The target is alpha-soluble NSF attachment protein from fabids, a group of flowering plants; the sequence used may represent only one domain. Its site is a largely helical surface where tyrosines and small aliphatic residues lie among charged and polar side chains.

Target sequence: MADQLARAEDFEKKAEKKLSGWGLFGSKFEDAADLFDKAANSFKLAKSWDKAGSTYVKLANCHLKLESKHEASQAYVDAAHCYKKTNISGMYVSSYRYLM

Starting design, a 71-residue minibinder with three helices: SPPSPEDKIVLILIELFDYVEEHKDEKDVDEIFKDAEEIAKKLAKEAGLDPKAAKVLKEILNVYKDLYEQQ

Predicted structure:
Amino acid sequence: MADQLARAEDFEKKAEKKLSGWGLFGSKFEDAADLFDKAANSFKLAKSWDKAGSTYVKLANCHLKLESKHEASQAYVDAAHCYKKTNISGMYVSSYRYLM
Amino acid sequence: SPPSPEDKIVLILIELFDYVEEHKDEKDVDEIFKDAEEIAKKLAKEAGLDPKAAKVLKEILNVYKDLYEQQ
Repeated sequence: MADQLARAEDFEKKAEKKLSGWGLFGSKFEDAADLFDKAANSFKLAKSWDKAGSTYVKLANCHLKLESKHEASQAYVDAAHCYKKTNISGMYVSSYRYLM
Repeated sequence: SPPSPEDKIVLILIELFDYVEEHKDEKDVDEIFKDAEEIAKKLAKEAGLDPKAAKVLKEILNVYKDLYEQQ
């Protein structure tokens, strides 16, 4: 559990570093997506569902940048499943309906 | 600040998950996802989801159906 959380945080930090860098030859989103996928899976194994969910959203955004619509869609589904496990869904729904 | 298109997509998906779960024993998969698509269109309109994000949501729903059918 603790080893998976530390691993997830390391993968996430590496992914964010890739995105903040000036990538040559267009590979930074591919590298970041691979690292975000590993981070999200490690967050799930650690049962850190809120961080797994947010990491899957970042993964989805990388796939959209890569024009990989199917992979982006998969990541959004995974994000929503993770958020549903944390009761964050109730918080988001209440805030959303309040604004409407 | 207003919710991002990503936040709106996730919130709509969570509502769709609840709909599918609630009706999975009462309707077949094609009927469930036909209804879910109509609900998604309504929710996207109410949320003011921009056209690019609404197109992403439609693609997500197609993938969700495929994943659901694999269970």

Every structure and outcome here is a prediction, and none rests on a binding measurement. Each variant is made from, and compared with, the best design so far, called the incumbent.

## Variant 1: I14V

I14V scores level with the starting design, which remains the incumbent. Ile14, in the binder's first helix, rests against target Ala80, and valine keeps that contact despite being a carbon smaller.

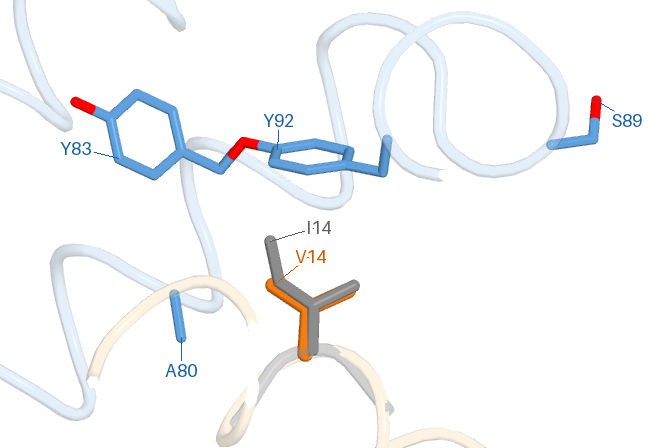
I14V near target Ala80 and Tyr83, with the old side chain gray, the new one orange and target residues blue. Each close-up shows one of several predicted models, with close polar atoms joined by dashes; the text follows the consensus of the predictions, so the two can differ.

## Variant 2: K55E

K55E ranks better and becomes the incumbent. Neither lysine nor glutamate at this third-helix position makes a lasting contact with the target. The charge reversal may suit nearby target Lys69, but the contacts themselves offer no explanation.

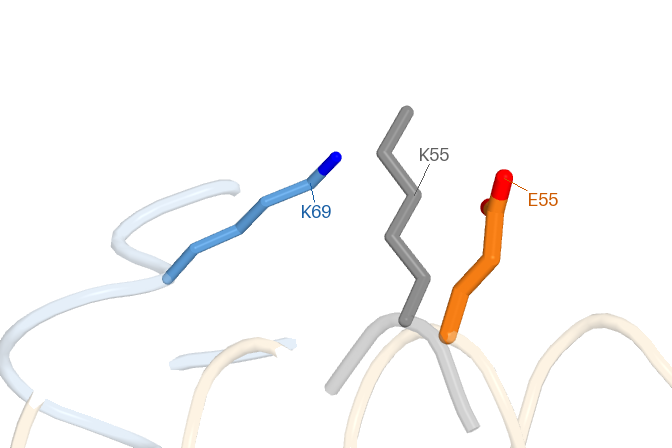
K55E shown with target Lys69.

## Variant 3: I9A and E59M

Together, I9A and E59M score far below the incumbent. Binder Ile9 ordinarily lies against target Tyr76, while binder Glu59 grazes target Lys69 and Ser73. The variant has no reliable predicted binding mode. Lost hydrophobic bulk or lost negative charge could be responsible, and the pair cannot distinguish them.

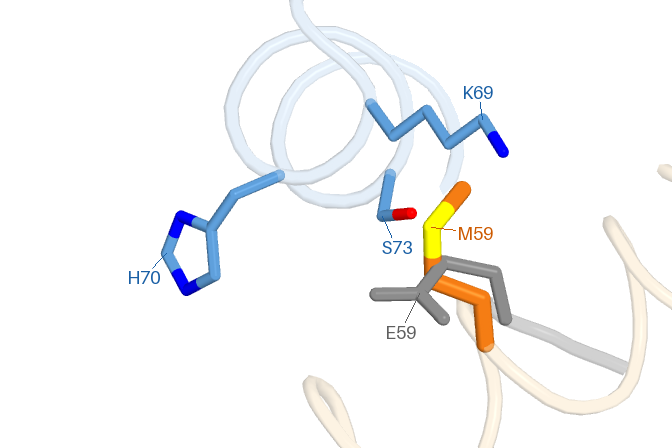
E59M with target Lys69, His70 and Ser73.

## Variant 4: V63R

V63R leaves the ranking about where it was and is not kept. Val63, in the binder's third helix, meets target His70 and Ser73. Arginine retains both, reaches target Gln74, and hydrogen-bonds to His70 and Gln74. The new bonds may only repay the cost of immobilizing a long, charged side chain.

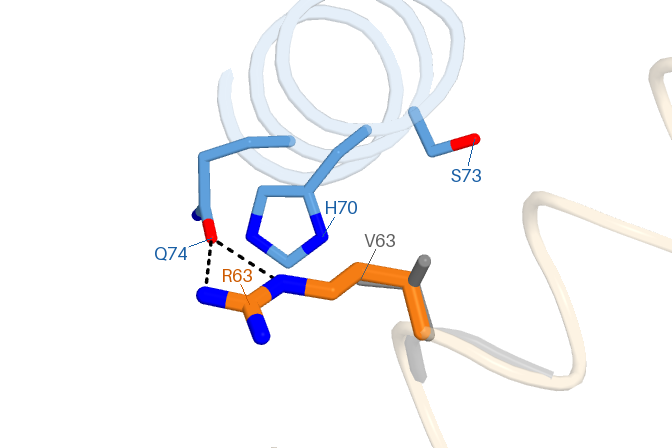
V63R beside target His70, Ser73 and Gln74.

## Variant 5: E59K

E59K alone ranks far worse. Binder Glu59 only brushes target Lys69 and Ser73, yet with lysine here the complex can no longer be modelled with confidence. Repulsion from Lys69 is a plausible cause, and a preference for an acid would also fit the result of the methionine-containing variant.

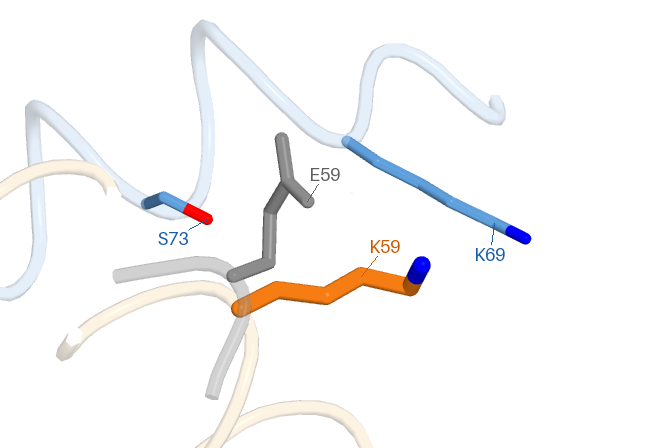
E59K with target Lys69 and Ser73.

## Variant 6: K8H

With K8H, the design scores below the incumbent. Lys8 of the binder's first helix makes glancing contact with target Tyr96, whereas histidine has no persistent partner. Reduced reach may matter, though so faint a contact is a weak explanation.

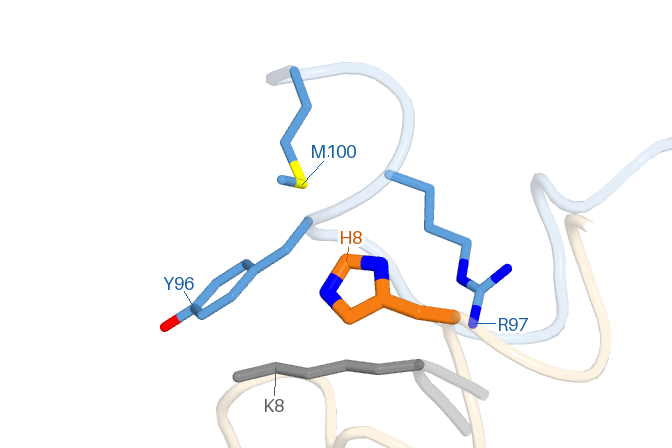
K8H with target Tyr96, Arg97 and Met100.

## Variant 7: L11V and I60R

The combination of L11V and I60R ranks far worse. In the incumbent, binder Leu11 contacts target Tyr92 and Tyr96, and binder Ile60 contacts target Ser73 and Tyr76. The variant yields no dependable placement. Forcing a charge into the packing around Tyr76 could be costly, but neither replacement is tested alone.

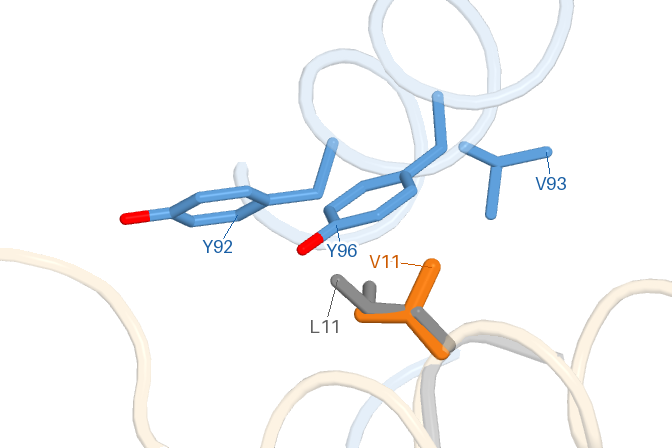
L11V, with the variant laid onto the earlier design's pose, near target Tyr92, Val93 and Tyr96.

## Variant 8: L67E

L67E scores above the incumbent and takes its place. Leu67, late in the binder's third helix, scarcely reaches target Gln74 and Val77. Glutamate instead hydrogen-bonds to target His81, although it approaches the like charge of target Asp78. Exchanging a poorly buried leucine for a polar partner apparently outweighs that repulsion. Elsewhere, binder Ala47 gains contact with target Tyr96 and Met100.

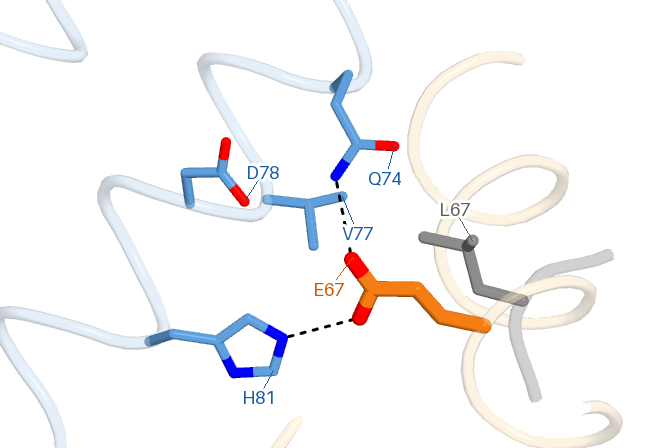
L67E among target Gln74, Val77, Asp78 and His81.

## Variant 9: V10A

Shortening the side chain with V10A ranks worse. Binder Val10 spans target Tyr76 and Tyr83, but alanine reaches only Tyr83. The position seems to need enough hydrophobic volume to engage both rings.

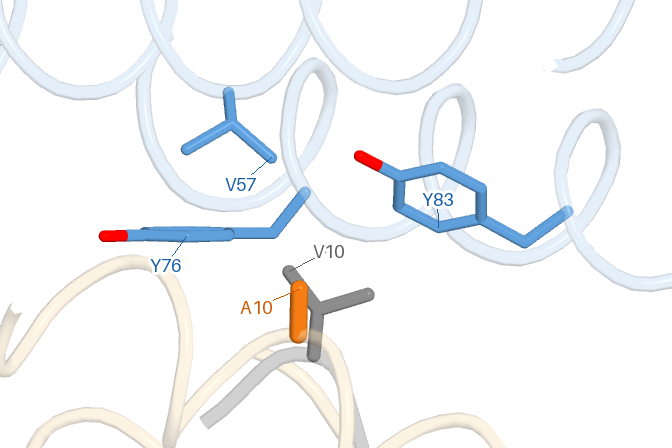
V10A with target Val57, Tyr76 and Tyr83.

## Variant 10: I14W and E15I

I14W with E15I falls far below the incumbent. Binder Ile14 contacts target Ala80, Tyr83 and Ser89; tryptophan keeps only Tyr83 and adds Ile88 and Tyr92. Binder position 15 moves from target Val93 to Tyr96. The whole binder shifts, and its Leu11 and Phe17 lose contacts. Tryptophan may be too bulky beside Ala80, though its effect is not isolated.

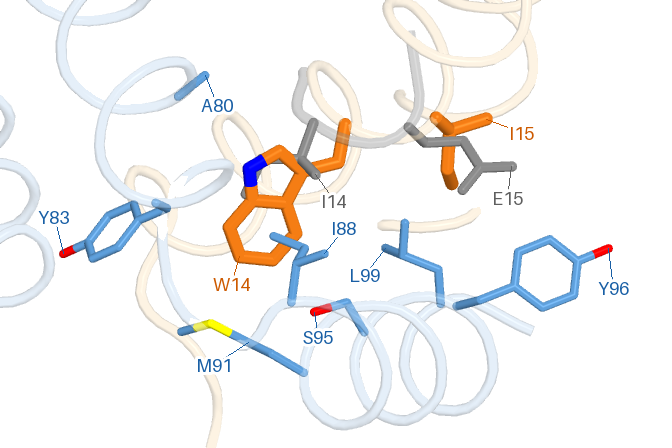
I14W and E15I with target residues including Ala80, Tyr83, Ile88 and Tyr96.

## Variant 11: E6L and E15W

E6L and E15W together rank about even with the incumbent, which stays. Binder position 6 exchanges target Val57 and Asn61 for Tyr83 and Tyr92, while binder position 15 exchanges target Val93 for Tyr96. Binder Ala47 loses its contacts. The added hydrophobic surface appears to redistribute packing without a net benefit.

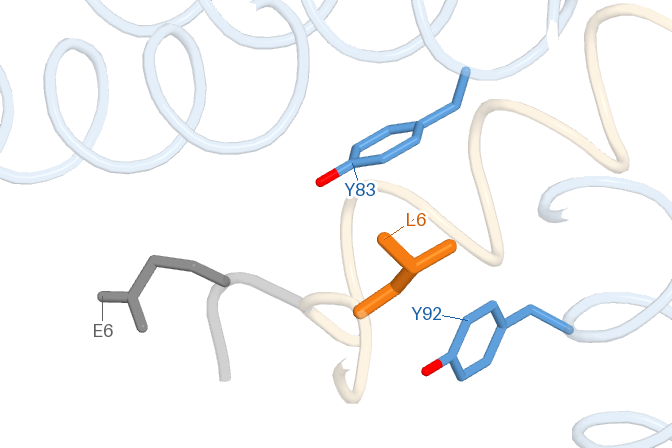
E6L with target Tyr83 and Tyr92, the old binder laid onto the new pose.

## Variant 12: V10I and L11A

The variant carrying V10I and L11A ranks better and is the new incumbent. At binder position 10, isoleucine keeps valine's contacts with target Tyr76 and Tyr83 and adds Val57. At binder position 11, alanine gives up target Tyr92 and Tyr96 and meets Tyr98. Fuller packing at one position and less bulk at the next may both help, so the credit belongs to the pair.

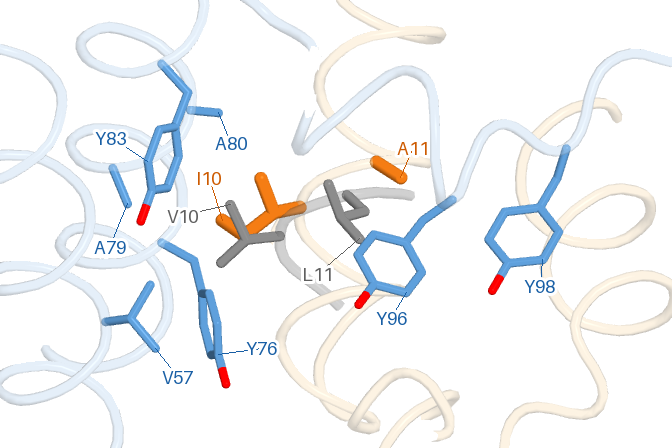
V10I and L11A with target residues including Val57, Tyr76, Tyr83 and Tyr98.

## Variant 13: E15K and V63R

Pairing E15K with V63R scores below the incumbent. Binder position 15 has no stable target contact before or after. Binder Arg63 keeps valine's contacts with target Ser73 and Gln74, hydrogen-bonds to the latter and reaches Val77, but loses His70. This variant alone cannot assign the decline to either replacement.

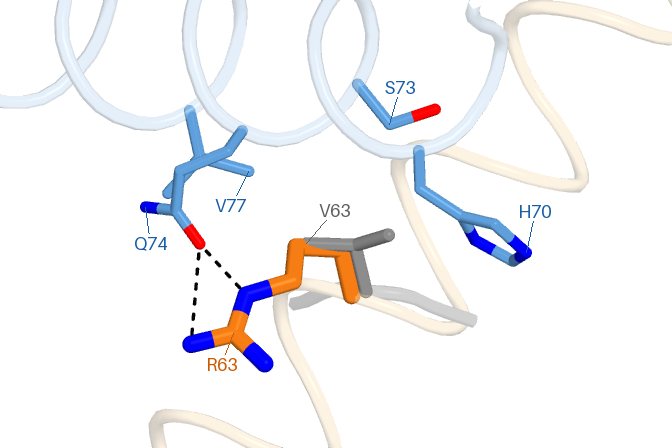
V63R with target His70, Ser73, Gln74 and Val77.

## Variant 14: V63R

On its own, V63R also ranks worse, so the preceding decline need not involve E15K. Arginine again trades target His70 for Val77 and a hydrogen bond to Gln74, while binder Leu13 slips from target Val77 to Tyr76. In variant 4, where it was neutral, arginine held on to His70. Its value therefore seems to depend on the surrounding design.

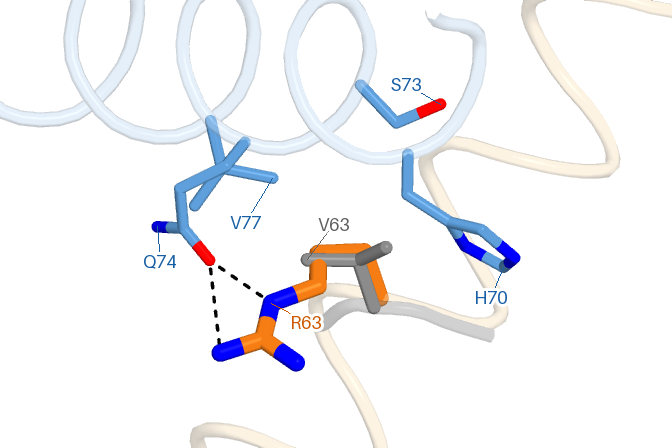
The single replacement V63R among target His70, Ser73, Gln74 and Val77.

## Variant 15: D7K

D7K scores much the same as the incumbent and is set aside. Asp7, in the binder's first helix, skims target Tyr92, and lysine lies more fully against it. Other contacts come and go, including binder Ile14 moving from target Lys84 to Ser89. Either charge appears acceptable at position 7.

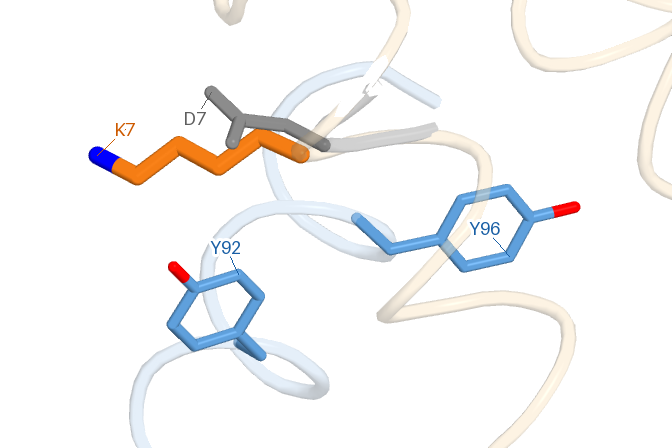
D7K beside target Tyr92 and Tyr96.

## Variant 16: P3M and K52E

P3M with K52E ranks neither better nor worse, leaving the incumbent unchanged. Pro3, in the binder's opening loop, has only marginal contact with target Tyr98; methionine engages Tyr96 and Leu99. Binder position 52 has no regular partner with either charge. Packing between a loop and the target's chain end may contribute little.

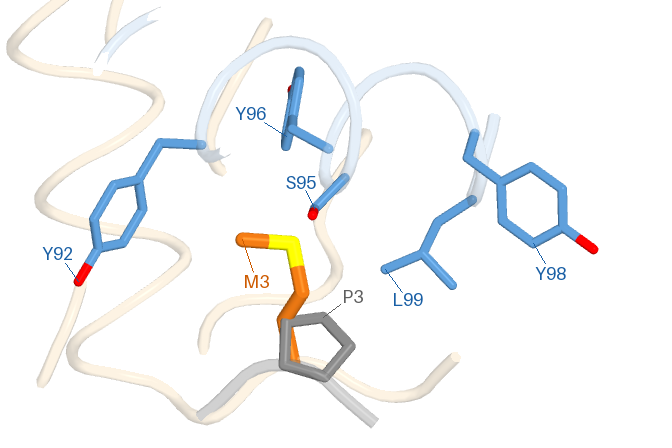
P3M with target residues including Tyr96, Tyr98 and Leu99.

## Variant 17: E6P

E6P scores below the incumbent. Binder Glu6 lies along target Val57 and Tyr76, whereas proline only just reaches Tyr76, and binder Val63 also loses target His70. Proline's short, rigid ring probably cannot supply the packing that a longer side chain provides.

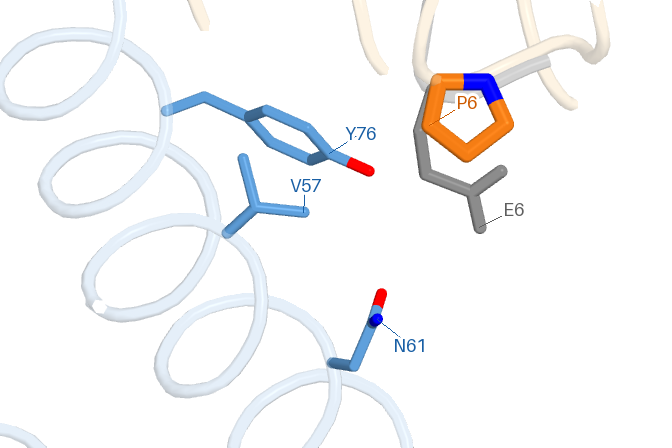
E6P with target Val57, Asn61 and Tyr76.

## Variant 18: I10W

Enlarging the side chain with I10W ranks worse. Tryptophan keeps isoleucine's contacts with target Val57 and Tyr76 and adds Ala79, Ala80 and Tyr92, but loses Tyr83. Binder Glu6 also leaves target Val57 and Tyr76. The large ring apparently gains its contacts by disturbing the neighboring fit.

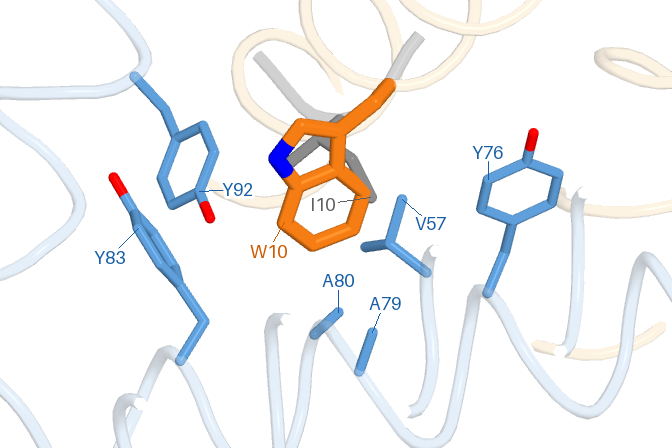
I10W among target Val57, Tyr76, Ala79, Ala80, Tyr83 and Tyr92.

## The final design and its interface

The best design overall is variant 12, which carries K55E, L67E, V10I and L11A. It ranks far better than the starting design, and its interface is predicted with confidence.

Final sequence: SPPSPEDKIIAILIELFDYVEEHKDEKDVDEIFKDAEEIAKKLAKEAGLDPKAAEVLKEILNVYKDEYEQQ

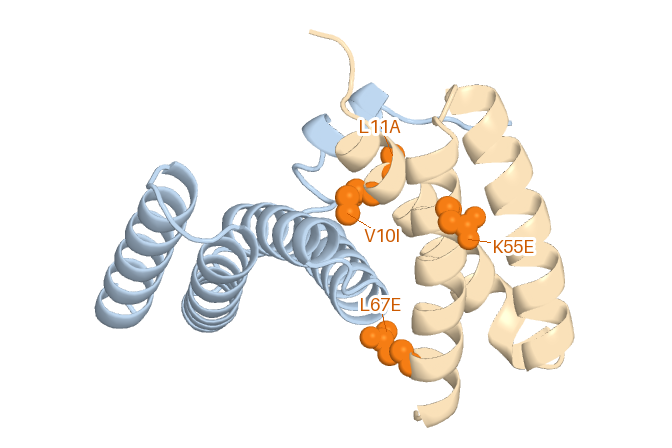
The final complex, with the target pale blue, the binder pale orange and side chains that differ from the start as orange spheres.

The predictions favor a hydrophobic center supplied by the binder's first and third helices. Binder Ile9, Ile10, Val56 and Ile60 gather around target Tyr76, with Glu6 alongside, while binder Leu13 and Phe17 cover target Val77, Ala80 and His81. Position 10 prefers a medium, branched side chain, since both alanine and tryptophan rank worse. Isoleucine there works with alanine at position 11. Position 14 accepts isoleucine or valine, and valine suits position 63.

Around this center, the predictions favor acidic binder residues: Glu55 and Glu59 near target Lys69, and Glu67 hydrogen-bonded to target Gln74 and His81. Binder Asp18 forms a salt bridge with target Lys84, though it is never varied.

The replacements to avoid are lysine at binder position 59, proline at 6, histidine at 8 and, in the final setting, arginine at 63. Alanine at 9, tryptophan at 14 and arginine at 60 warrant caution, although each appears only in a pair. Across these models, a close fit and suitable local charge count for more than additional contacts.